How does a small protein grip a helical surface where oily and polar side chains lie side by side? The site on this target, a YlbF family regulator, mixes methionines, leucines and aromatic rings with amides and charges. Covering the oily groups releases water favorably, while burying the polar ones carries a cost unless they find new partners.

Target sequence: MDIIDKAKELGNMLKESQQMANLKKAEETLMQDDKGKGFLNDLYMLQQEMSDAMSETTDKSVIEDINNRYSLKQNEVLSYEVTRSYFEAKGNFDKLMKQINDVIMYSLTGQEPCSDDNCSSCGCGCDH

Starting minibinder, 91 residues: DEDLLREAREAFLAELEEAAENGTFDAEEDFKKIKRILRHQMEHSKDKEELKEFIRELYKIAMEPFRKGFLSFVEFMDMLKYLARAFYELQ

In silico complex, binder last:
Amino acid sequence: MDIIDKAKELGNMLKESQQMANLKKAEETLMQDDKGKGFLNDLYMLQQEMSDAMSETTDKSVIEDINNRYSLKQNEVLSYEVTRSYFEAKGNFDKLMKQINDVIMYSLTGQEPCSDDNCSSCGCGCDH
Amino acid sequence: DEDLLREAREAFLAELEEAAENGTFDAEEDFKKIKRILRHQMEHSKDKEELKEFIRELYKIAMEPFRKGFLSFVEFMDMLKYLARAFYELQ
Repeated sequence: MDIIDKAKELGNMLKESQQMANLKKAEETLMQDDKGKGFLNDLYMLQQEMSDAMSETTDKSVIEDINNRYSLKQNEVLSYEVTRSYFEAKGNFDKLMKQINDVIMYSLTGQEPCSDDNCSSCGCGCDH
Repeated sequence: DEDLLREAREAFLAELEEAAENGTFDAEEDFKKIKRILRHQMEHSKDKEELKEFIRELYKIAMEPFRKGFLSFVEFMDMLKYLARAFYELQ
């Protein structure tokens, strides 16, 4: 049985995909961009700050302040070309991986994967 | 029934932790599940402290892919902001 060989073939095709090439290029650009790296580091630090605040007995206004600063940093990340392009390329690659997973699951189960429209309208097995 | 609500929270957290470990966490689909489940829990549960703990655990699980460099995060960024707002409302 060649199931492992087929998995290797899929992996090689993913390495050669346009989505992977775009992601690698965007990653390389981000790795050389101090401003973009700084924005992502700031976002990470705010996430950690929020996690810490949730674990402590913390004034409600502190939670609100951290969340407001997080929102402002998110806007910077999404407005700056280098970080925005990275997330777009990552999203496209993740969508490809999701499509592959959905195809595999459909082959195993015979059920079409749920989409946003299908989940909201079908009412079937979307309550997992 | 608070016991059923608690069991549902525990089961969902276990599901998400497994998905995060397996690399099968899907930010778009799992965020929709998180929103649906959290809204139901907040509507039906009276135990604010258990709900805050649930949100805290969801936040930790969602942070892990980002911290480990799995950076498919437009939906993760929105999800973390959503969870923090829900926590704020329970304070």

All structures and binding outcomes here are computed predictions, and none comes from an experiment. Each trial mutates the running best binder, initially the starting design, and only improvements are carried forward.

Is Phe70Trp affinity-enhancing, affinity-reducing or neutral?

Prediction: Strongly affinity-reducing. In a binder loop, Phe70 only grazes target Lys90, and tryptophan finds no stable partner. Binder Met63, Phe66 and Met77 each lose a contact, suggesting that the larger ring disturbs nearby packing.

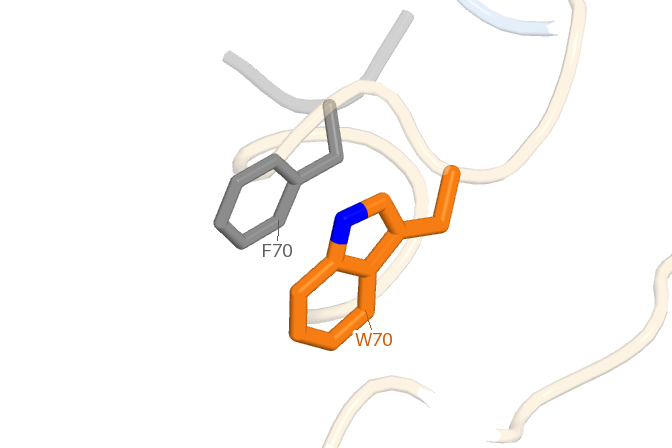
Phe70Trp, with the old binder laid onto the new pose, the old side chain gray and the new orange; target residues, otherwise blue, are too distant to draw. Each close-up shows one of several predicted models, with close polar atoms joined by dashes; the text follows the consensus of the predictions, so the two can differ.

How does Arg36Leu+Leu83Arg rank against the running best?

Prediction: Far below it. Originally, Arg36 in binder helix 2 brushes target Cys126, and Leu83 in helix 4 brushes target Met54. The variant cannot be placed reliably on the target. A charge near that oily methionine may be costly, but neither mutation is tested alone.

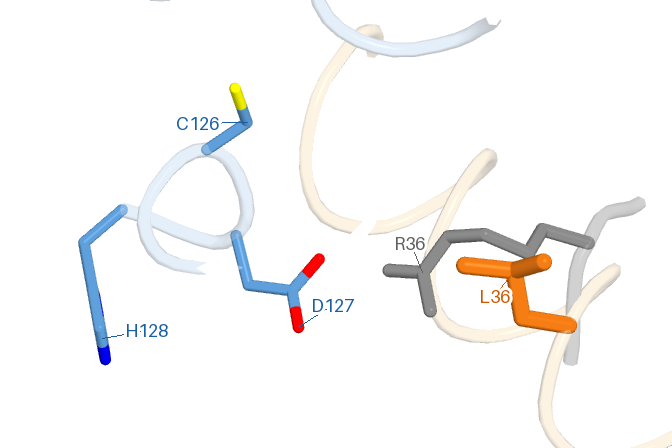
Arg36Leu with target Cys126, Asp127 and His128.

Would Arg67Pro+Phe87Glu be a step backward?

Prediction: Yes, binding worsens greatly. Arg67 in binder helix 3 rests on target Tyr44, and Phe87 in helix 4 covers target Met54 and Ile63. After mutation, no dependable binding arrangement emerges. Proline may disrupt the helix, and glutamate probably suits the hydrophobic patch poorly.

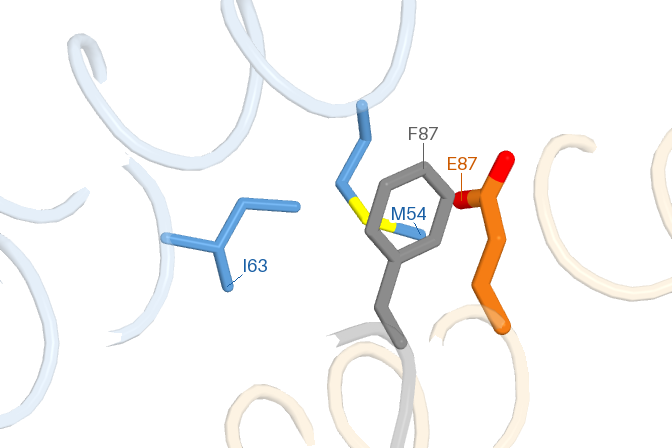
Phe87Glu with target Met54 and Ile63.

Does Leu80Phe enhance affinity, reduce it or leave it unchanged?

Prediction: It reduces affinity. In binder helix 4, the ring keeps leucine's contact with target Gln47 and adds target Met50 and Tyr70. Binder Tyr59, however, trades its packing against Gln47 and Met50 for a hydrogen bond to the Gln47 backbone. The two binder rings may compete for space.

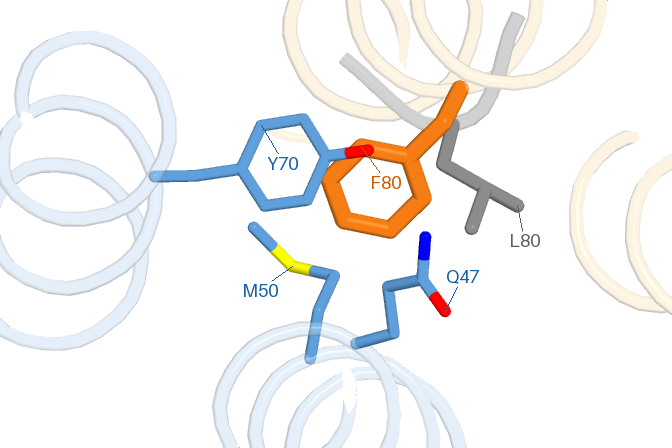
Leu80Phe with target Gln47, Met50 and Tyr70.

Where does Ala19Lys+Lys81Ile stand relative to the running best?

Prediction: Above it, and both mutations are carried forward. In binder helix 4, isoleucine gives up lysine's hydrogen bond to target Gln74 but keeps target Tyr70, adds target Ser71, and hydrogen-bonds through its own backbone to target Asn67. Position 19, in helix 1, has no lasting target contact either way. Better nonpolar packing at 81 is a plausible cause, though the pair is never separated.

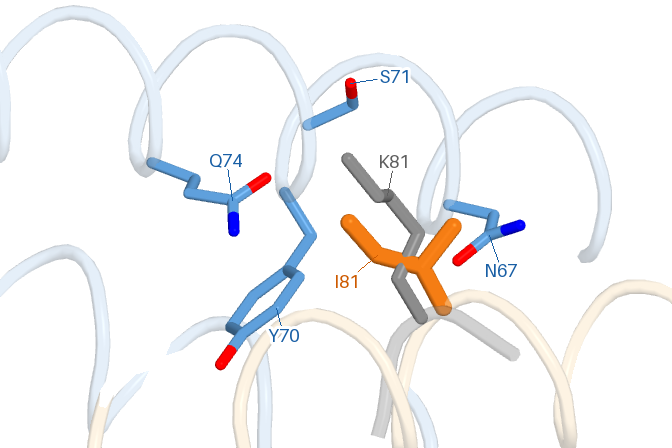
Lys81Ile with target Asn67, Tyr70, Ser71 and Gln74.

Would Ala8Gln+Ala84Met set the binder back?

Prediction: Yes, by a long way. Position 8, in binder helix 1, stays off the interface. In helix 4, Ala84 sits against target Met50 and Asn67, and methionine also reaches target Met54 and Ile63. The binder shifts, and its Arg56, Tyr59 and Met63 each lose a contact, as though the longer side chain acts as a wedge.

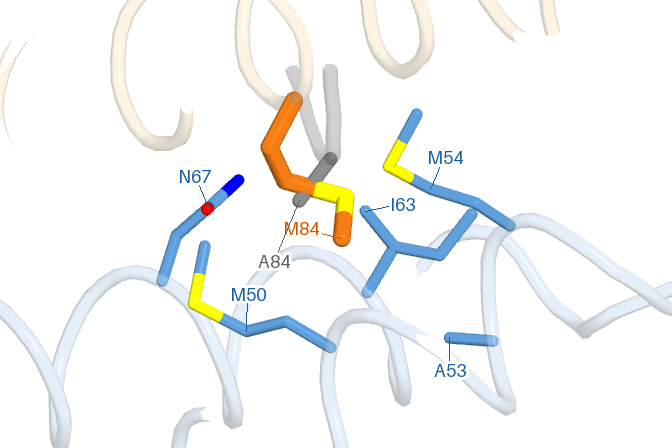
Ala84Met with target Met50, Ala53, Met54, Ile63 and Asn67.

Is Phe87Ala+Gln91Glu affinity-enhancing, affinity-reducing or neutral?

Prediction: Sharply affinity-reducing. Beforehand, binder Phe87 covers target Met54 and Ile63, while the terminal Gln91 touches target Lys60 and Ile63 and hydrogen-bonds to the backbone of target Thr58. The variant has no trustworthy placement. Losing the ring, losing the amide's hydrogen-bond donor, or both could be responsible.

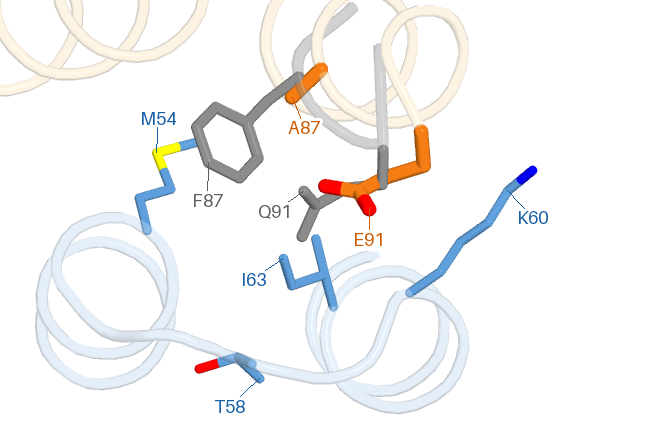
Phe87Ala+Gln91Glu laid onto the earlier design's pose, with target Met54, Thr58, Lys60 and Ile63.

How does Asp3Glu+Tyr88Ala rank against the running best?

Prediction: Above it, so both mutations stay. Position 3, in binder helix 1, has no stable target partner before or after. In helix 4, Tyr88 spans target Lys60, Ile63 and Glu64, whereas alanine touches only Ile63. Helix 3 sheds some contacts, but binder Phe73 gains target Leu43, Gln74 and Val77. Helix 4 may settle better, though neither mutation can take sole credit.

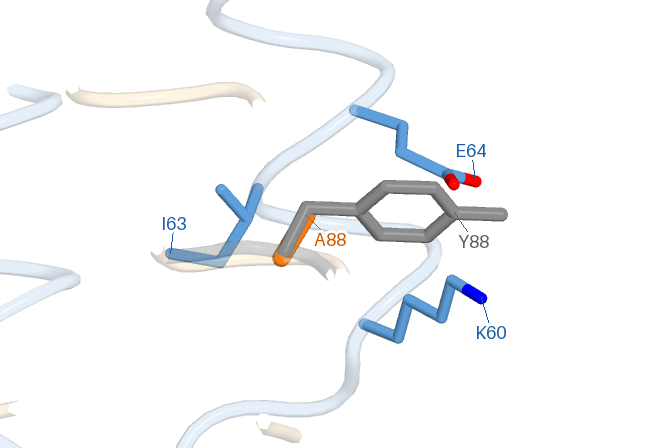
Tyr88Ala with target Lys60, Ile63 and Glu64.

Would Ala84Met alone be a step backward?

Prediction: Yes, binding worsens. Methionine again reaches beyond target Met50 and Asn67 to Met54 and Ile63, while binder Phe73 loses target Gln74, Val77 and Leu78. Extra bulk here seems to loosen the other end of helix 4.

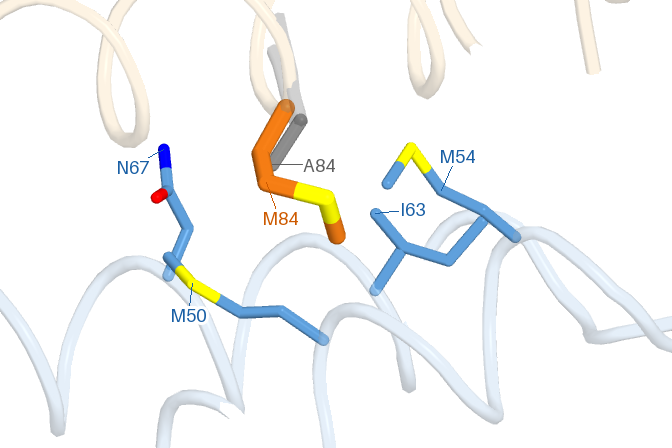
Ala84Met with target Met50, Met54, Ile63 and Asn67.

Does Met77Ser enhance affinity, reduce it or leave it unchanged?

Prediction: It enhances affinity and joins the running best. In binder helix 4, methionine lies against target Leu43, Tyr70 and Gln74. Serine lets go of Leu43, keeps the others and adds a hydrogen bond to Gln74. A small hydroxyl apparently suits this target amide better than a long, oily side chain does.

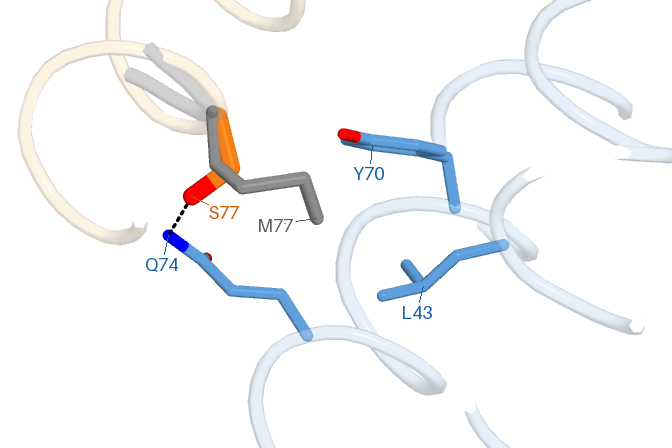
Met77Ser with target Leu43, Tyr70 and Gln74.

Where does Gln91Leu stand relative to the running best?

Prediction: About level, so glutamine stays. The binder's last residue exchanges its hydrogen bond to the backbone of target Thr58 for packing against that residue. It still touches target Lys60, which binder Ala88 now also meets. Gains and losses appear to cancel.

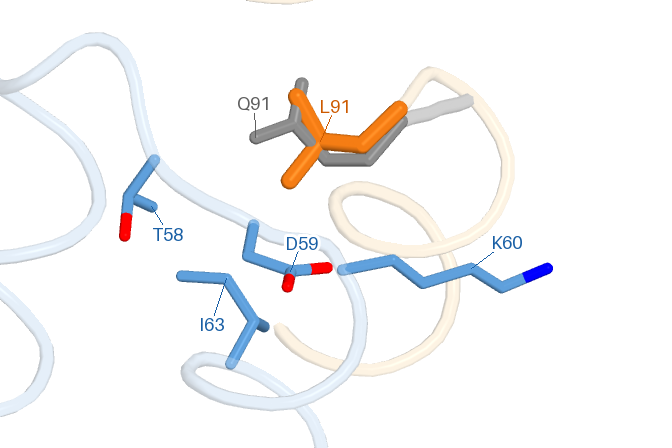
Gln91Leu with target Thr58, Asp59, Lys60 and Ile63.

Would Tyr59Phe set the binder back?

Prediction: Yes, binding weakens. Without its hydroxyl, this ring in binder helix 3 still covers target Met50 and Met54 and adds Ser51. Elsewhere, binder Met63 loses target Gln47, and binder Ser77 switches its hydrogen bond from target Gln74 to Tyr70. These indirect changes may account for the decline.

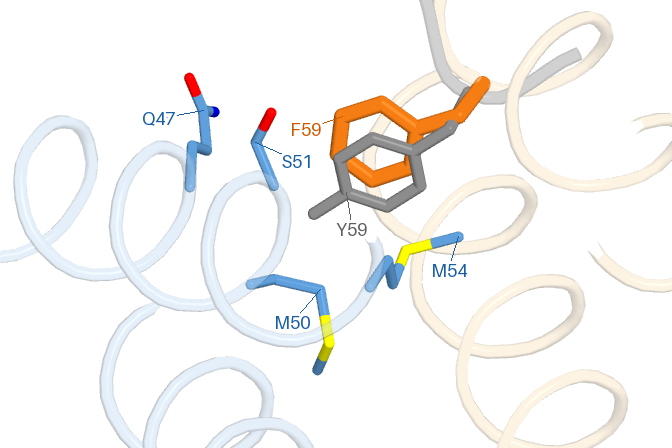
Tyr59Phe with target Gln47, Met50, Ser51 and Met54.

Is Phe76Glu+Ala84Met affinity-enhancing, affinity-reducing or neutral?

Prediction: Strongly affinity-reducing. Phe76 in binder helix 4 leans on target Gln47, but glutamate holds no steady contact. Met84 keeps target Met50 and Asn67 and adds Tyr70, and binder Tyr59 also gains contacts. Replacing a ring with a charge may compound the cost of methionine at 84.

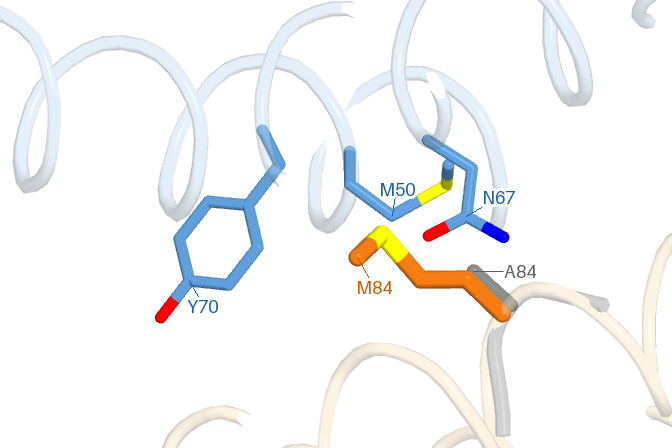
Ala84Met with target Met50, Asn67 and Tyr70.

How does Phe25Trp+Phe87Met rank against the running best?

Prediction: Below it. Either ring at binder loop position 25 only skims target Lys98. Met87 keeps target Met54 but loses Ile63. Binder Asn22 and Arg56 gain contacts, while Tyr59, Met63 and Phe76 lose some. Flexible methionine may bridge the patch less well than phenylalanine, although the loop mutation could contribute.

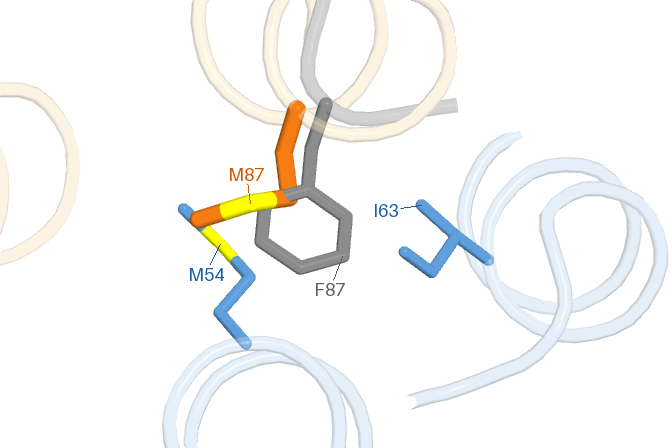
Phe87Met with target Met54 and Ile63.

Would Ser77Asn+Ala88Gln be a step backward?

Prediction: Yes, binding worsens. Asparagine moves the hydrogen bond from target Gln74 to Tyr70 while still touching both, and binder Asp78 also loses its bond to Gln74. Gln88 extends beyond target Ile63 to Lys60 and Glu64. Depriving Gln74 of partners is a plausible cost, but the mutations are not separated.

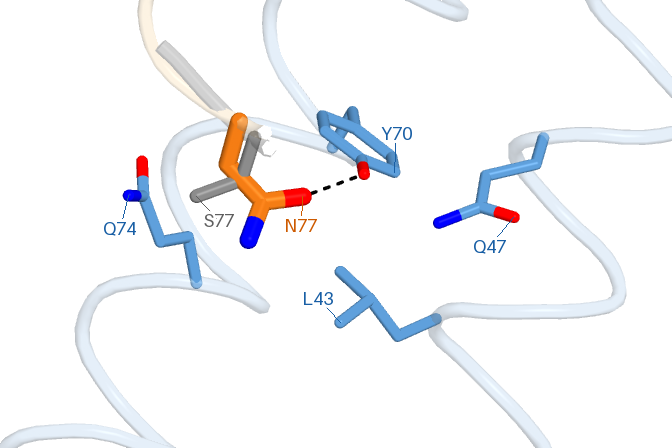
Ser77Asn with target Leu43, Gln47, Tyr70 and Gln74.

Does Arg56Lys+Ala88Trp enhance affinity, reduce it or leave it unchanged?

Prediction: Affinity is about unchanged, and neither mutation is kept. In binder helix 3, lysine loses arginine's hydrogen bond to the backbone of target Met54, still touches that residue and adds target Ser55. Trp88 adds target Lys60 and Glu64 to alanine's Ile63 contact. The effects may offset each other, or both may be small.

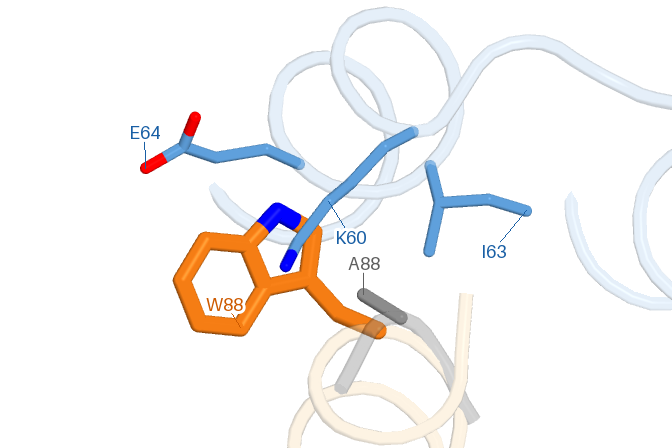
Ala88Trp with target Lys60, Ile63 and Glu64.

Where does Val74Asn stand relative to the running best?

Prediction: Below it. In binder helix 4, valine's packing against target Leu78 gives way to a hydrogen bond with target Gln74. Target Tyr70 gains a bond from binder Ser77 but loses contact with binder Leu80. The new hydrogen bonds apparently do not repay the lost nonpolar packing.

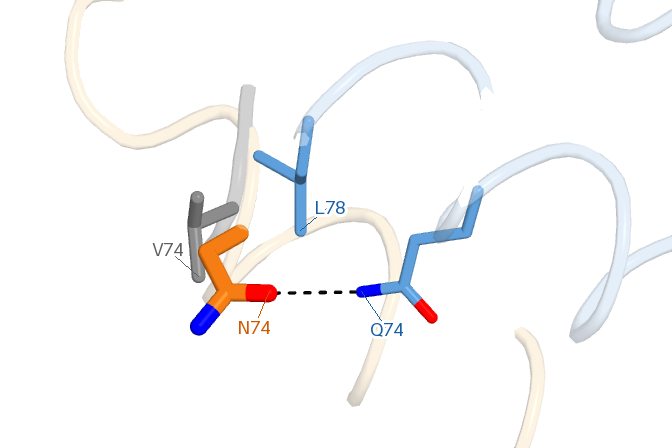
Binder Val74Asn with target Gln74 and Leu78.

The overall best design carries Asp3Glu+Ala19Lys+Met77Ser+Lys81Ile+Tyr88Ala. It has a confidently modelled interface and is predicted to bind far better than the start.

Final sequence: DEELLREAREAFLAELEEKAENGTFDAEEDFKKIKRILRHQMEHSKDKEELKEFIRELYKIAMEPFRKGFLSFVEFSDMLIYLARAFAELQ

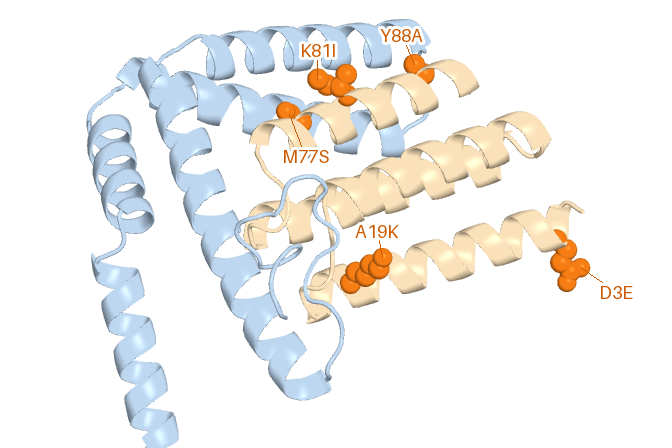
The final complex, with the target pale blue, the binder pale orange and side chains that differ from the start as orange spheres.

For this target, the predictions favor an interface carried by binder helix 4, supported by Arg56, Tyr59 and Met63 in helix 3, with tyrosine preferred to phenylalanine at 59. Nonpolar binder side chains supply much of the packing: Phe73 and Val74 around target Leu78, Phe76 and Leu80 at target Gln47, Ile81 at target Tyr70, and Phe87 across target Met54 and Ile63. Among them, binder Ser77 and Asp78 give target Gln74 polar partners.

On the binder, they favor small alanine over methionine at 84. Alanine also serves at 88, although a large ring can be tolerated there, and position 91 accepts glutamine or leucine. They disfavor extra bulk at 70, 80 and 84, asparagine at 74 and, on the evidence of paired mutations only, removing the rings at 76 and 87. Added contacts at one position tend not to help when packing elsewhere gives way.